Binder changes against a Noviherbaspirillum DUF1488 family protein

The target was a DUF1488 family protein from Noviherbaspirillum, possibly a single domain of it: MDNSTPTRRTPDGVIFSINIDAQERECLISREALNTLSQLKNIDSSDADSLELFKAFETFIRPVAHSLLGGRVLQTPLQLTPQNMNDAYRSR

The starting antibody Fv, numbered sequentially along each chain, was: VH: QVQLVQSGAEVKKPGASVKVSCRASGYTSTDLYTSWVRQAPGQGLEWMGWILPDSGYTDYSQKLQGRVTMTTDTSTNTVYMELRTLQSDDTAVYYCARKYTEGDSDERNKNEEVWGQGTTVTVSS VL: DVVMTQSPLSLPVTLGQPASISCRSSQSVVLNTELNMLNWFQQGPGQSPRRLIYKASNLASGVPDRFSGSGSGTDFTLKISRVEAEDVGVYYCMQTLVHPRTFGGGTKVEIK

Predicted complex (target, then binder):
Amino acid sequence: MDNSTPTRRTPDGVIFSINIDAQERECLISREALNTLSQLKNIDSSDADSLELFKAFETFIRPVAHSLLGGRVLQTPLQLTPQNMNDAYRSR
Amino acid sequence: QVQLVQSGAEVKKPGASVKVSCRASGYTSTDLYTSWVRQAPGQGLEWMGWILPDSGYTDYSQKLQGRVTMTTDTSTNTVYMELRTLQSDDTAVYYCARKYTEGDSDERNKNEEVWGQGTTVTVSS
Amino acid sequence: DVVMTQSPLSLPVTLGQPASISCRSSQSVVLNTELNMLNWFQQGPGQSPRRLIYKASNLASGVPDRFSGSGSGTDFTLKISRVEAEDVGVYYCMQTLVHPRTFGGGTKVEIK
């Protein structure tokens, strides 16, 4: 079975999917969230596009998305914010 | 056609501050970064920092942290760079540079880059 | 800070001949294993800098195709296939991966 939704750039940021409880859930990480994560990692974000940054940080971003998804259905897509990146980075 | 026009030359005494403006025209996107770079006489280029005009998000060179402030006035498409506690080795031409997106593209970092004409700041006793 | 070392510092060239400028970074400037975050700039006498190359090998808009960039990791090269009179000036590399961005010391190209 194909994992339907590919990771893609949009005007609002990067859309990607995670699987939780056998369901595909859409997530959106904003450009500002990517910028914040870059700054936390001492990386200049201004010379990379959103998808390039997402791919560089994907192994950090996906676990954050997993931990933020509870059983709640009110967030579609799940919005990943600068504060989410700050909180997760500082707690690691 | 995108243009950056900077404010005029400044002569300052040590300990003073300078505030240089950089006004953009021809832009249709608000996600573009504006960078500041300076060049002392006969020397190379030194990166100072950048600002995202719409959010005010800034990132400064550690060397200048505490002495530099970049701000924006989105109503006039203008970015400001203020350098405080000037010393003679701050004498330089100060450039603003901005990346912009062509058309409807969201790939702001691979697009065009335009530079202002430079602003000469002279710091002398 | 990442140190960018250019060589040579001065490059006298003959019109119509090739030119090559080297840039070496003190650490890798690669994002995501494949993106070399390295730009090249030219500054003509009395002029503002302009970007020639971005991400090591991509030619900026409006830049003649006699300019090319190559390299990866820590070693990068700018080439001019046939130097023209308008190519005089100082060339700078700049890494854009690690905060703060840093420039090389410059390479002055002049016609001999």

All structures and outcomes here were computed, and none was measured in an assay.

Round 1, light-chain Lys55Asp in CDR-L2, was predicted to destabilize the complex severely. The lysine had formed a salt bridge with target Glu52 and hydrogen-bonded to the Asp47 backbone. The variant could not be placed reliably, probably because it pointed a negative charge at an acidic surface.

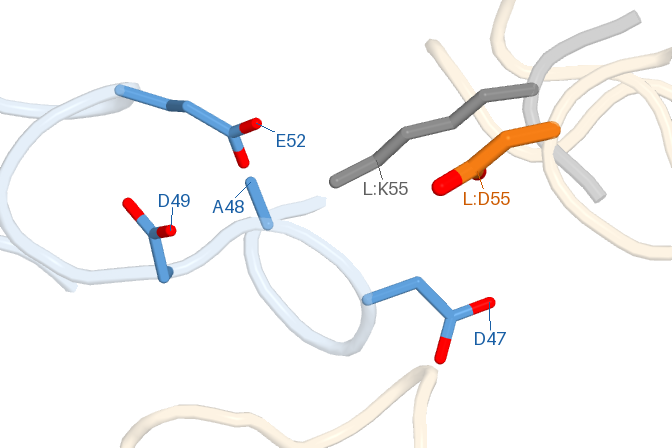
Light-chain Lys55Asp beside target Asp47, Ala48, Asp49 and Glu52, with the old side chain gray, the new one orange and the target blue. Each close-up shows one of several predicted models, with close polar atoms joined by dashes; the description keeps to bonds found in a majority of the models.

In round 2, heavy-chain Asn109Ser with light-chain His99Leu was computed to be about neutral. In CDR-H3, Ser109 traded a glancing contact with target Asp49 for packing on Asp47. In CDR-L3, Leu99 kept the backbone hydrogen bonds to target Asn42 but packed against Asp44 instead, and the pose shifted.

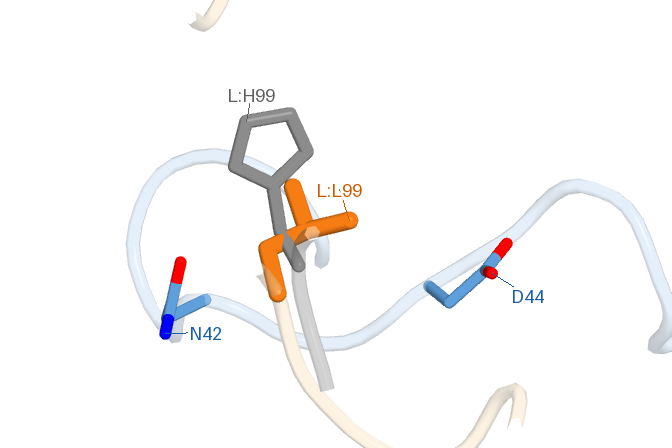
Light-chain His99Leu with target Asn42 and Asp44.

Light-chain His99Ser, in round 3, matched the parent sequence in silico. Serine only brushed target Asn42 and Asp44, and heavy-chain Tyr57 lost its hydrogen bonds to target Asn35 and Gln39. The histidine's contacts therefore seemed dispensable.

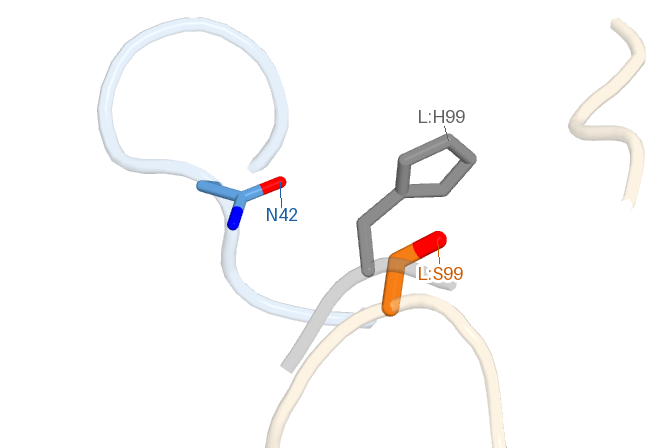
Light-chain His99Ser with target Asn42.

Round 4, heavy-chain Glu107Arg in CDR-H3, left predicted stability about the same. Neither side chain touched the target consistently, which may explain the tolerated charge reversal. Heavy-chain Glu102 gained salt bridges to target Arg9 and Arg31, without net benefit.

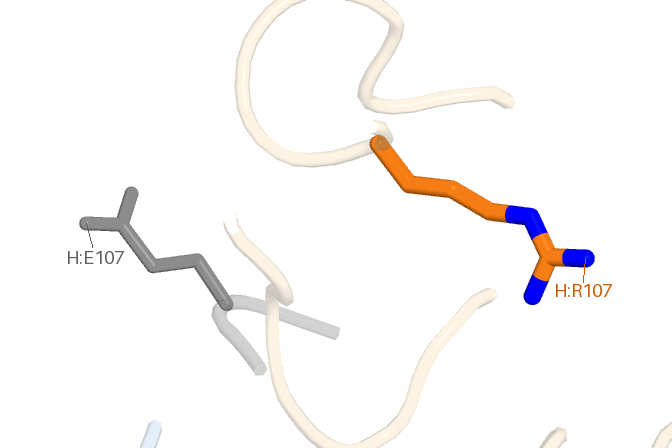
Heavy-chain Glu107Arg, with the old binder laid onto the new pose and no target residue close enough to draw.

Heavy-chain Thr58Leu with light-chain Leu35Arg made little computed difference in round 5. In CDR-H2, position 58 went from grazing target Gln39 to hydrogen-bonding with it through the binder's backbone. In CDR-L1, Arg35 kept leucine's packing on target Glu52 and added a salt bridge. The contacts did not explain why these gains brought no improvement.

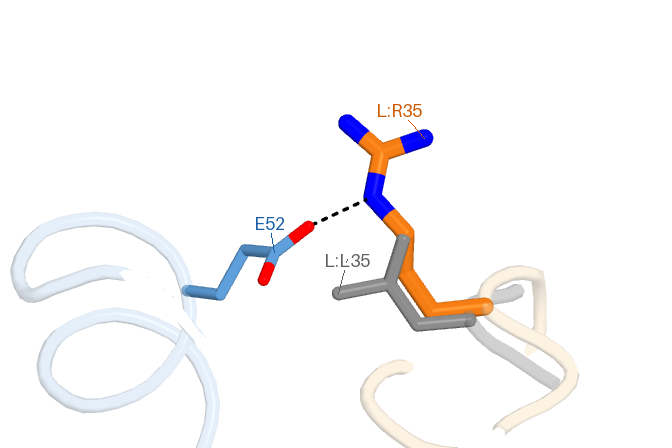
Light-chain Leu35Arg with target Glu52.

In round 6, light-chain Asn32Gln in CDR-L1 performed like the parent sequence in silico. Both amides packed against Lys55 and Ala56 on a target helix, so the extra methylene apparently added little.

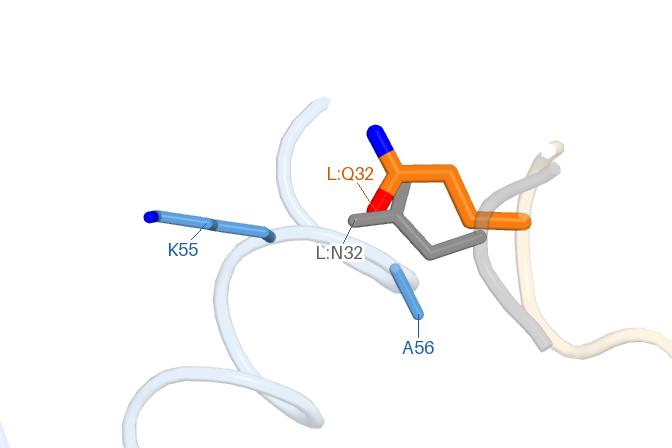
Light-chain Asn32Gln with target Lys55 and Ala56.

Round 7, heavy-chain Lys99Arg/Asn109Arg in CDR-H3, was computed to be unfavorable. Arg99 preserved the salt bridge to target Asp47, while Arg109 lost asparagine's faint contact with Asp49. The pose shifted, pulling heavy-chain Tyr57 off target Asn35 and Gln39. The added bulk may have fitted poorly, though neither change was tried alone.

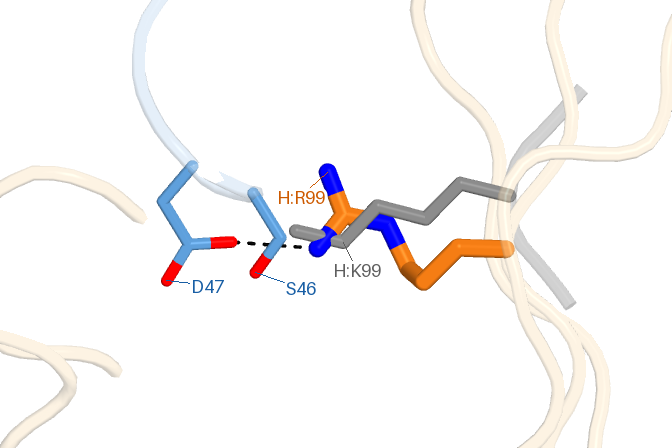
Heavy-chain Lys99Arg with target Ser46 and Asp47.

Heavy-chain Asp59Gly in CDR-H2 was predicted to be roughly neutral in round 8. The aspartate had only skimmed target Gln39 and glycine made no lasting contact, suggesting that this side chain contributed little.

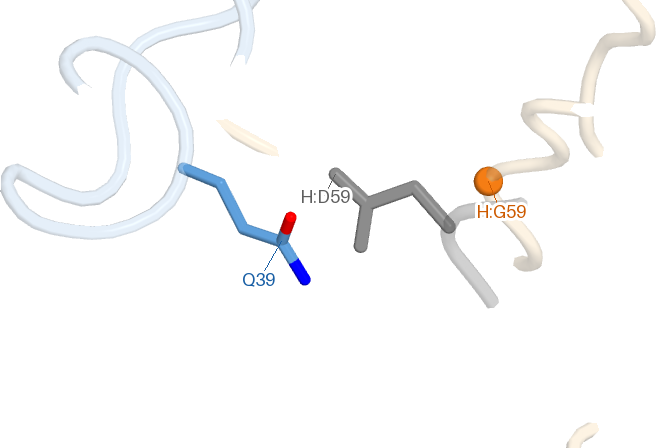
Heavy-chain Asp59Gly with target Gln39.

In round 9, light-chain Leu31Gly/Thr96Ile underperformed by a wide margin in silico. Leu31 in CDR-L1 had packed on target Ala56, and Thr96 in CDR-L3 had packed on and hydrogen-bonded to Asp47. No dependable pose emerged. Glycine removed a hydrophobic side chain and isoleucine removed a hydroxyl beside a carboxylate, so either or both could have been responsible.

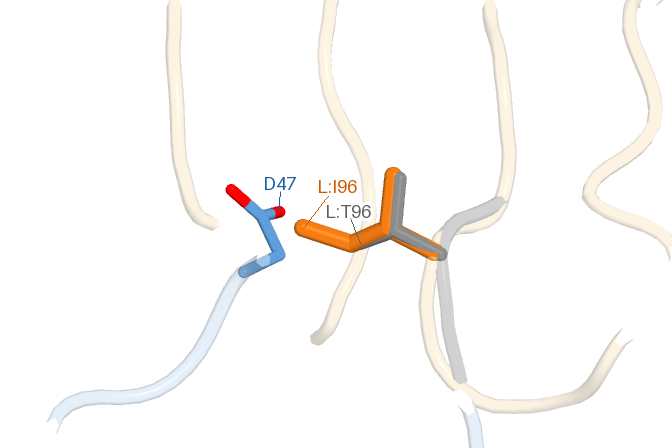
Light-chain Thr96Ile with target Asp47, the variant laid onto the earlier design's pose.

Round 10, light-chain Leu97Asp/Arg101Tyr in CDR-L3, came out about even in silico. Position 97 lost its backbone hydrogen bond to target Asp44. Arg101 had salt-bridged to Asp44 and hydrogen-bonded to Ser46, whereas tyrosine merely grazed Asn42, Ile43 and Asp44. The binder adopted a different pose, so the tie said little about those bonds' value in the original one.

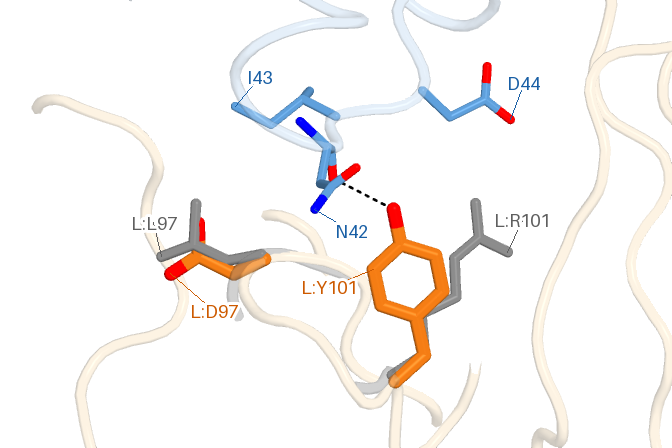
Light-chain Leu97Asp/Arg101Tyr with target Asn42, Ile43 and Asp44, the old binder laid onto the new pose.

Light-chain Asn39Phe in CDR-L1 was predicted to destabilize the complex in round 11. A hydrogen bond to target Asp47 became simple packing, and light-chain Thr96 lost its hold on that residue too. Covering a carboxylate with a nonpolar ring while removing two of its hydrogen bonds was the likely cost.

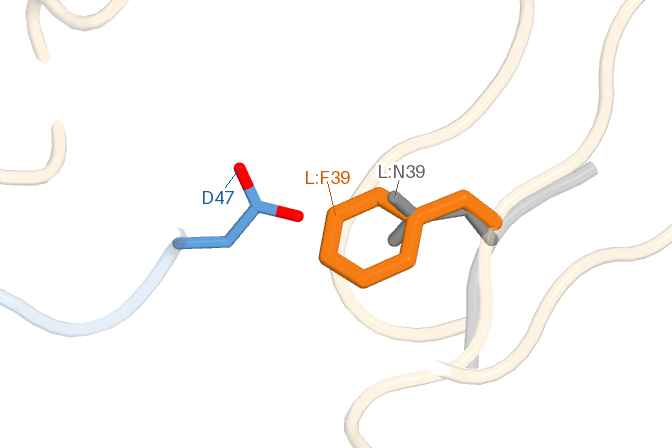
Light-chain Asn39Phe with target Asp47.

In round 12, heavy-chain Leu52Trp in CDR-H2 underperformed in silico. Leucine had scarcely reached target Asn35, while tryptophan packed on both Asn35 and Gln39. However, the pose shifted, and heavy-chain Tyr33 moved from target Ser46 to Asp44 while Tyr57 left Asn35. The large ring seemed to gain contacts at its neighbors' expense.

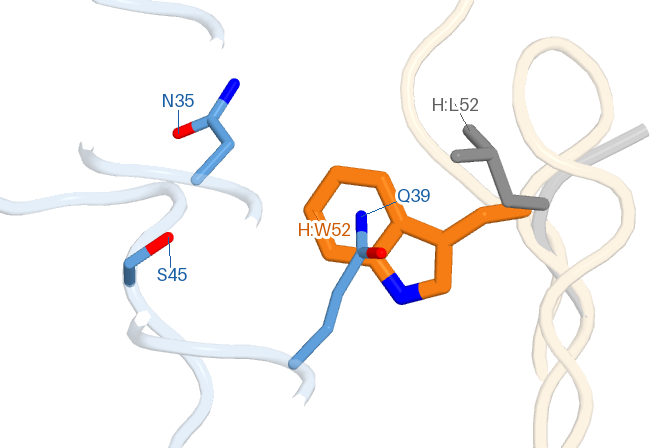
Heavy-chain Leu52Trp with target Asn35, Gln39 and Ser45, the old binder laid onto the new pose.

Round 13, heavy-chain Tyr33Phe/Asn109Ile, had no clear computed effect. Phe33 in CDR-H1 packed on target Ser46 as tyrosine had, suggesting the ring sufficed here. Ile109 exchanged the slight contact with target Asp49 for packing on Arg9.

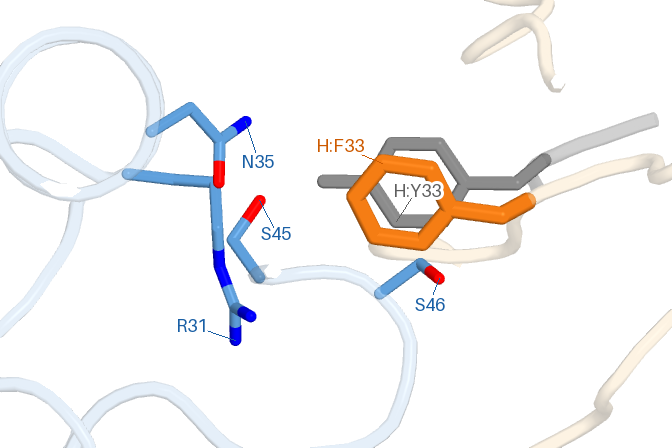
Heavy-chain Tyr33Phe with target Arg31, Asn35, Ser45 and Ser46.

Light-chain His99Arg was predicted to stabilize the complex in round 14, and the variant became the parent sequence. Histidine had contacted only target Asn42. Arginine kept the backbone pairing, hydrogen-bonded to Asn42 through its side chain and packed along Gln39, Asn42, Ile43 and Asp44. Since leucine and serine had brought no gain, its reach and positive charge near an acidic loop plausibly helped. The gain came despite heavy-chain Asp59 and Glu102 approaching like charges at target Asp44 and Asp49, respectively.

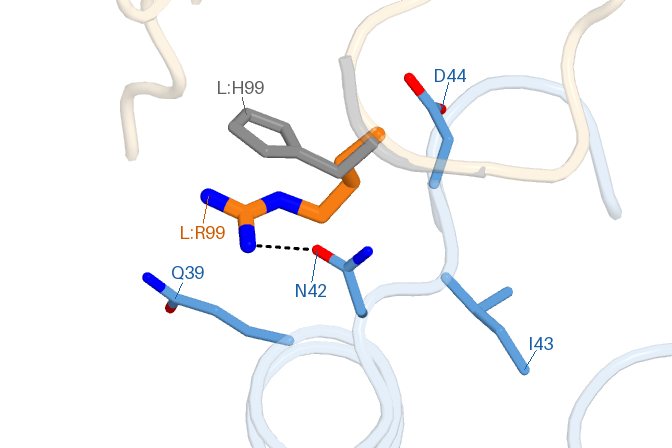
Light-chain His99Arg with target Gln39, Asn42, Ile43 and Asp44.

In round 15, light-chain Asn32Ile/Arg101Lys outperformed that new parent sequence in silico and was carried forward. Ile32 packed on target Lys55 and Ala56 as asparagine had, but with a nonpolar surface. Lys101 kept the packing on target Asp44 and the hydrogen bond to Ser46, while the salt bridge moved from Asp44 to Asp47. The pose shifted, heavy-chain Tyr33 gained a hydrogen bond to target Ser45, and heavy-chain Glu102 left Asp49, although Glu107 approached it. Neither change could be credited separately.

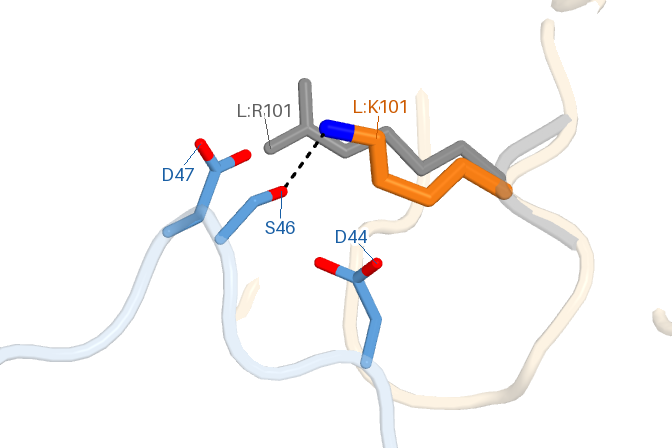
Light-chain Arg101Lys with target Asp44, Ser46 and Asp47.

The best design, light-chain Asn32Ile/His99Arg/Arg101Lys, was computed to be far more favorable than the start, with a confidently modelled interface: VH: QVQLVQSGAEVKKPGASVKVSCRASGYTSTDLYTSWVRQAPGQGLEWMGWILPDSGYTDYSQKLQGRVTMTTDTSTNTVYMELRTLQSDDTAVYYCARKYTEGDSDERNKNEEVWGQGTTVTVSS VL: DVVMTQSPLSLPVTLGQPASISCRSSQSVVLITELNMLNWFQQGPGQSPRRLIYKASNLASGVPDRFSGSGSGTDFTLKISRVEAEDVGVYYCMQTLVRPKTFGGGTKVEIK

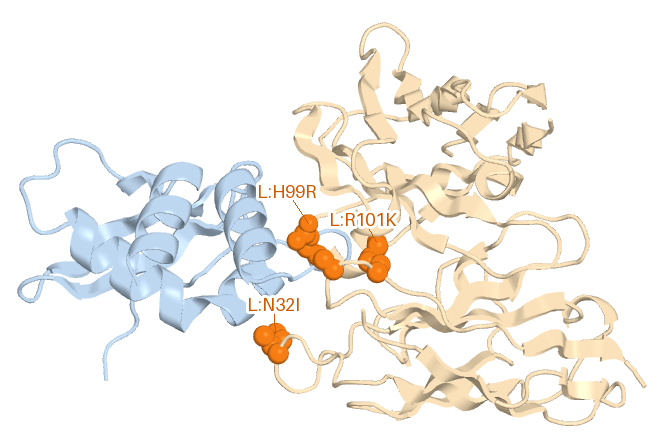
The final complex, with the target pale blue, the binder pale orange and the changed side chains as orange spheres.

Overall, the predictions favored surrounding the target's acidic loop with positive charges and hydrogen-bond donors. Target Asp47 was the hub, held by heavy-chain Lys99 and light-chain Asn39, Thr96 and Lys101. Earlier in that loop, target Asn42 to Asp44 suited the long light-chain Arg99 and backbone pairing with CDR-L3, while heavy-chain aromatics at 33 and 50 covered Ser46. Along the target helix, Glu52 suited a positive partner at light-chain 55, and the best design placed aliphatic light-chain residues at 31, 32 and 35 against Glu52, Lys55 and Ala56.

The predictions argued against an acid facing target Glu52, nonpolar replacements for the donors around Asp47, and bulky changes that shifted the pose, as at heavy-chain 52. Extra contacts alone were often not enough to improve predicted binding.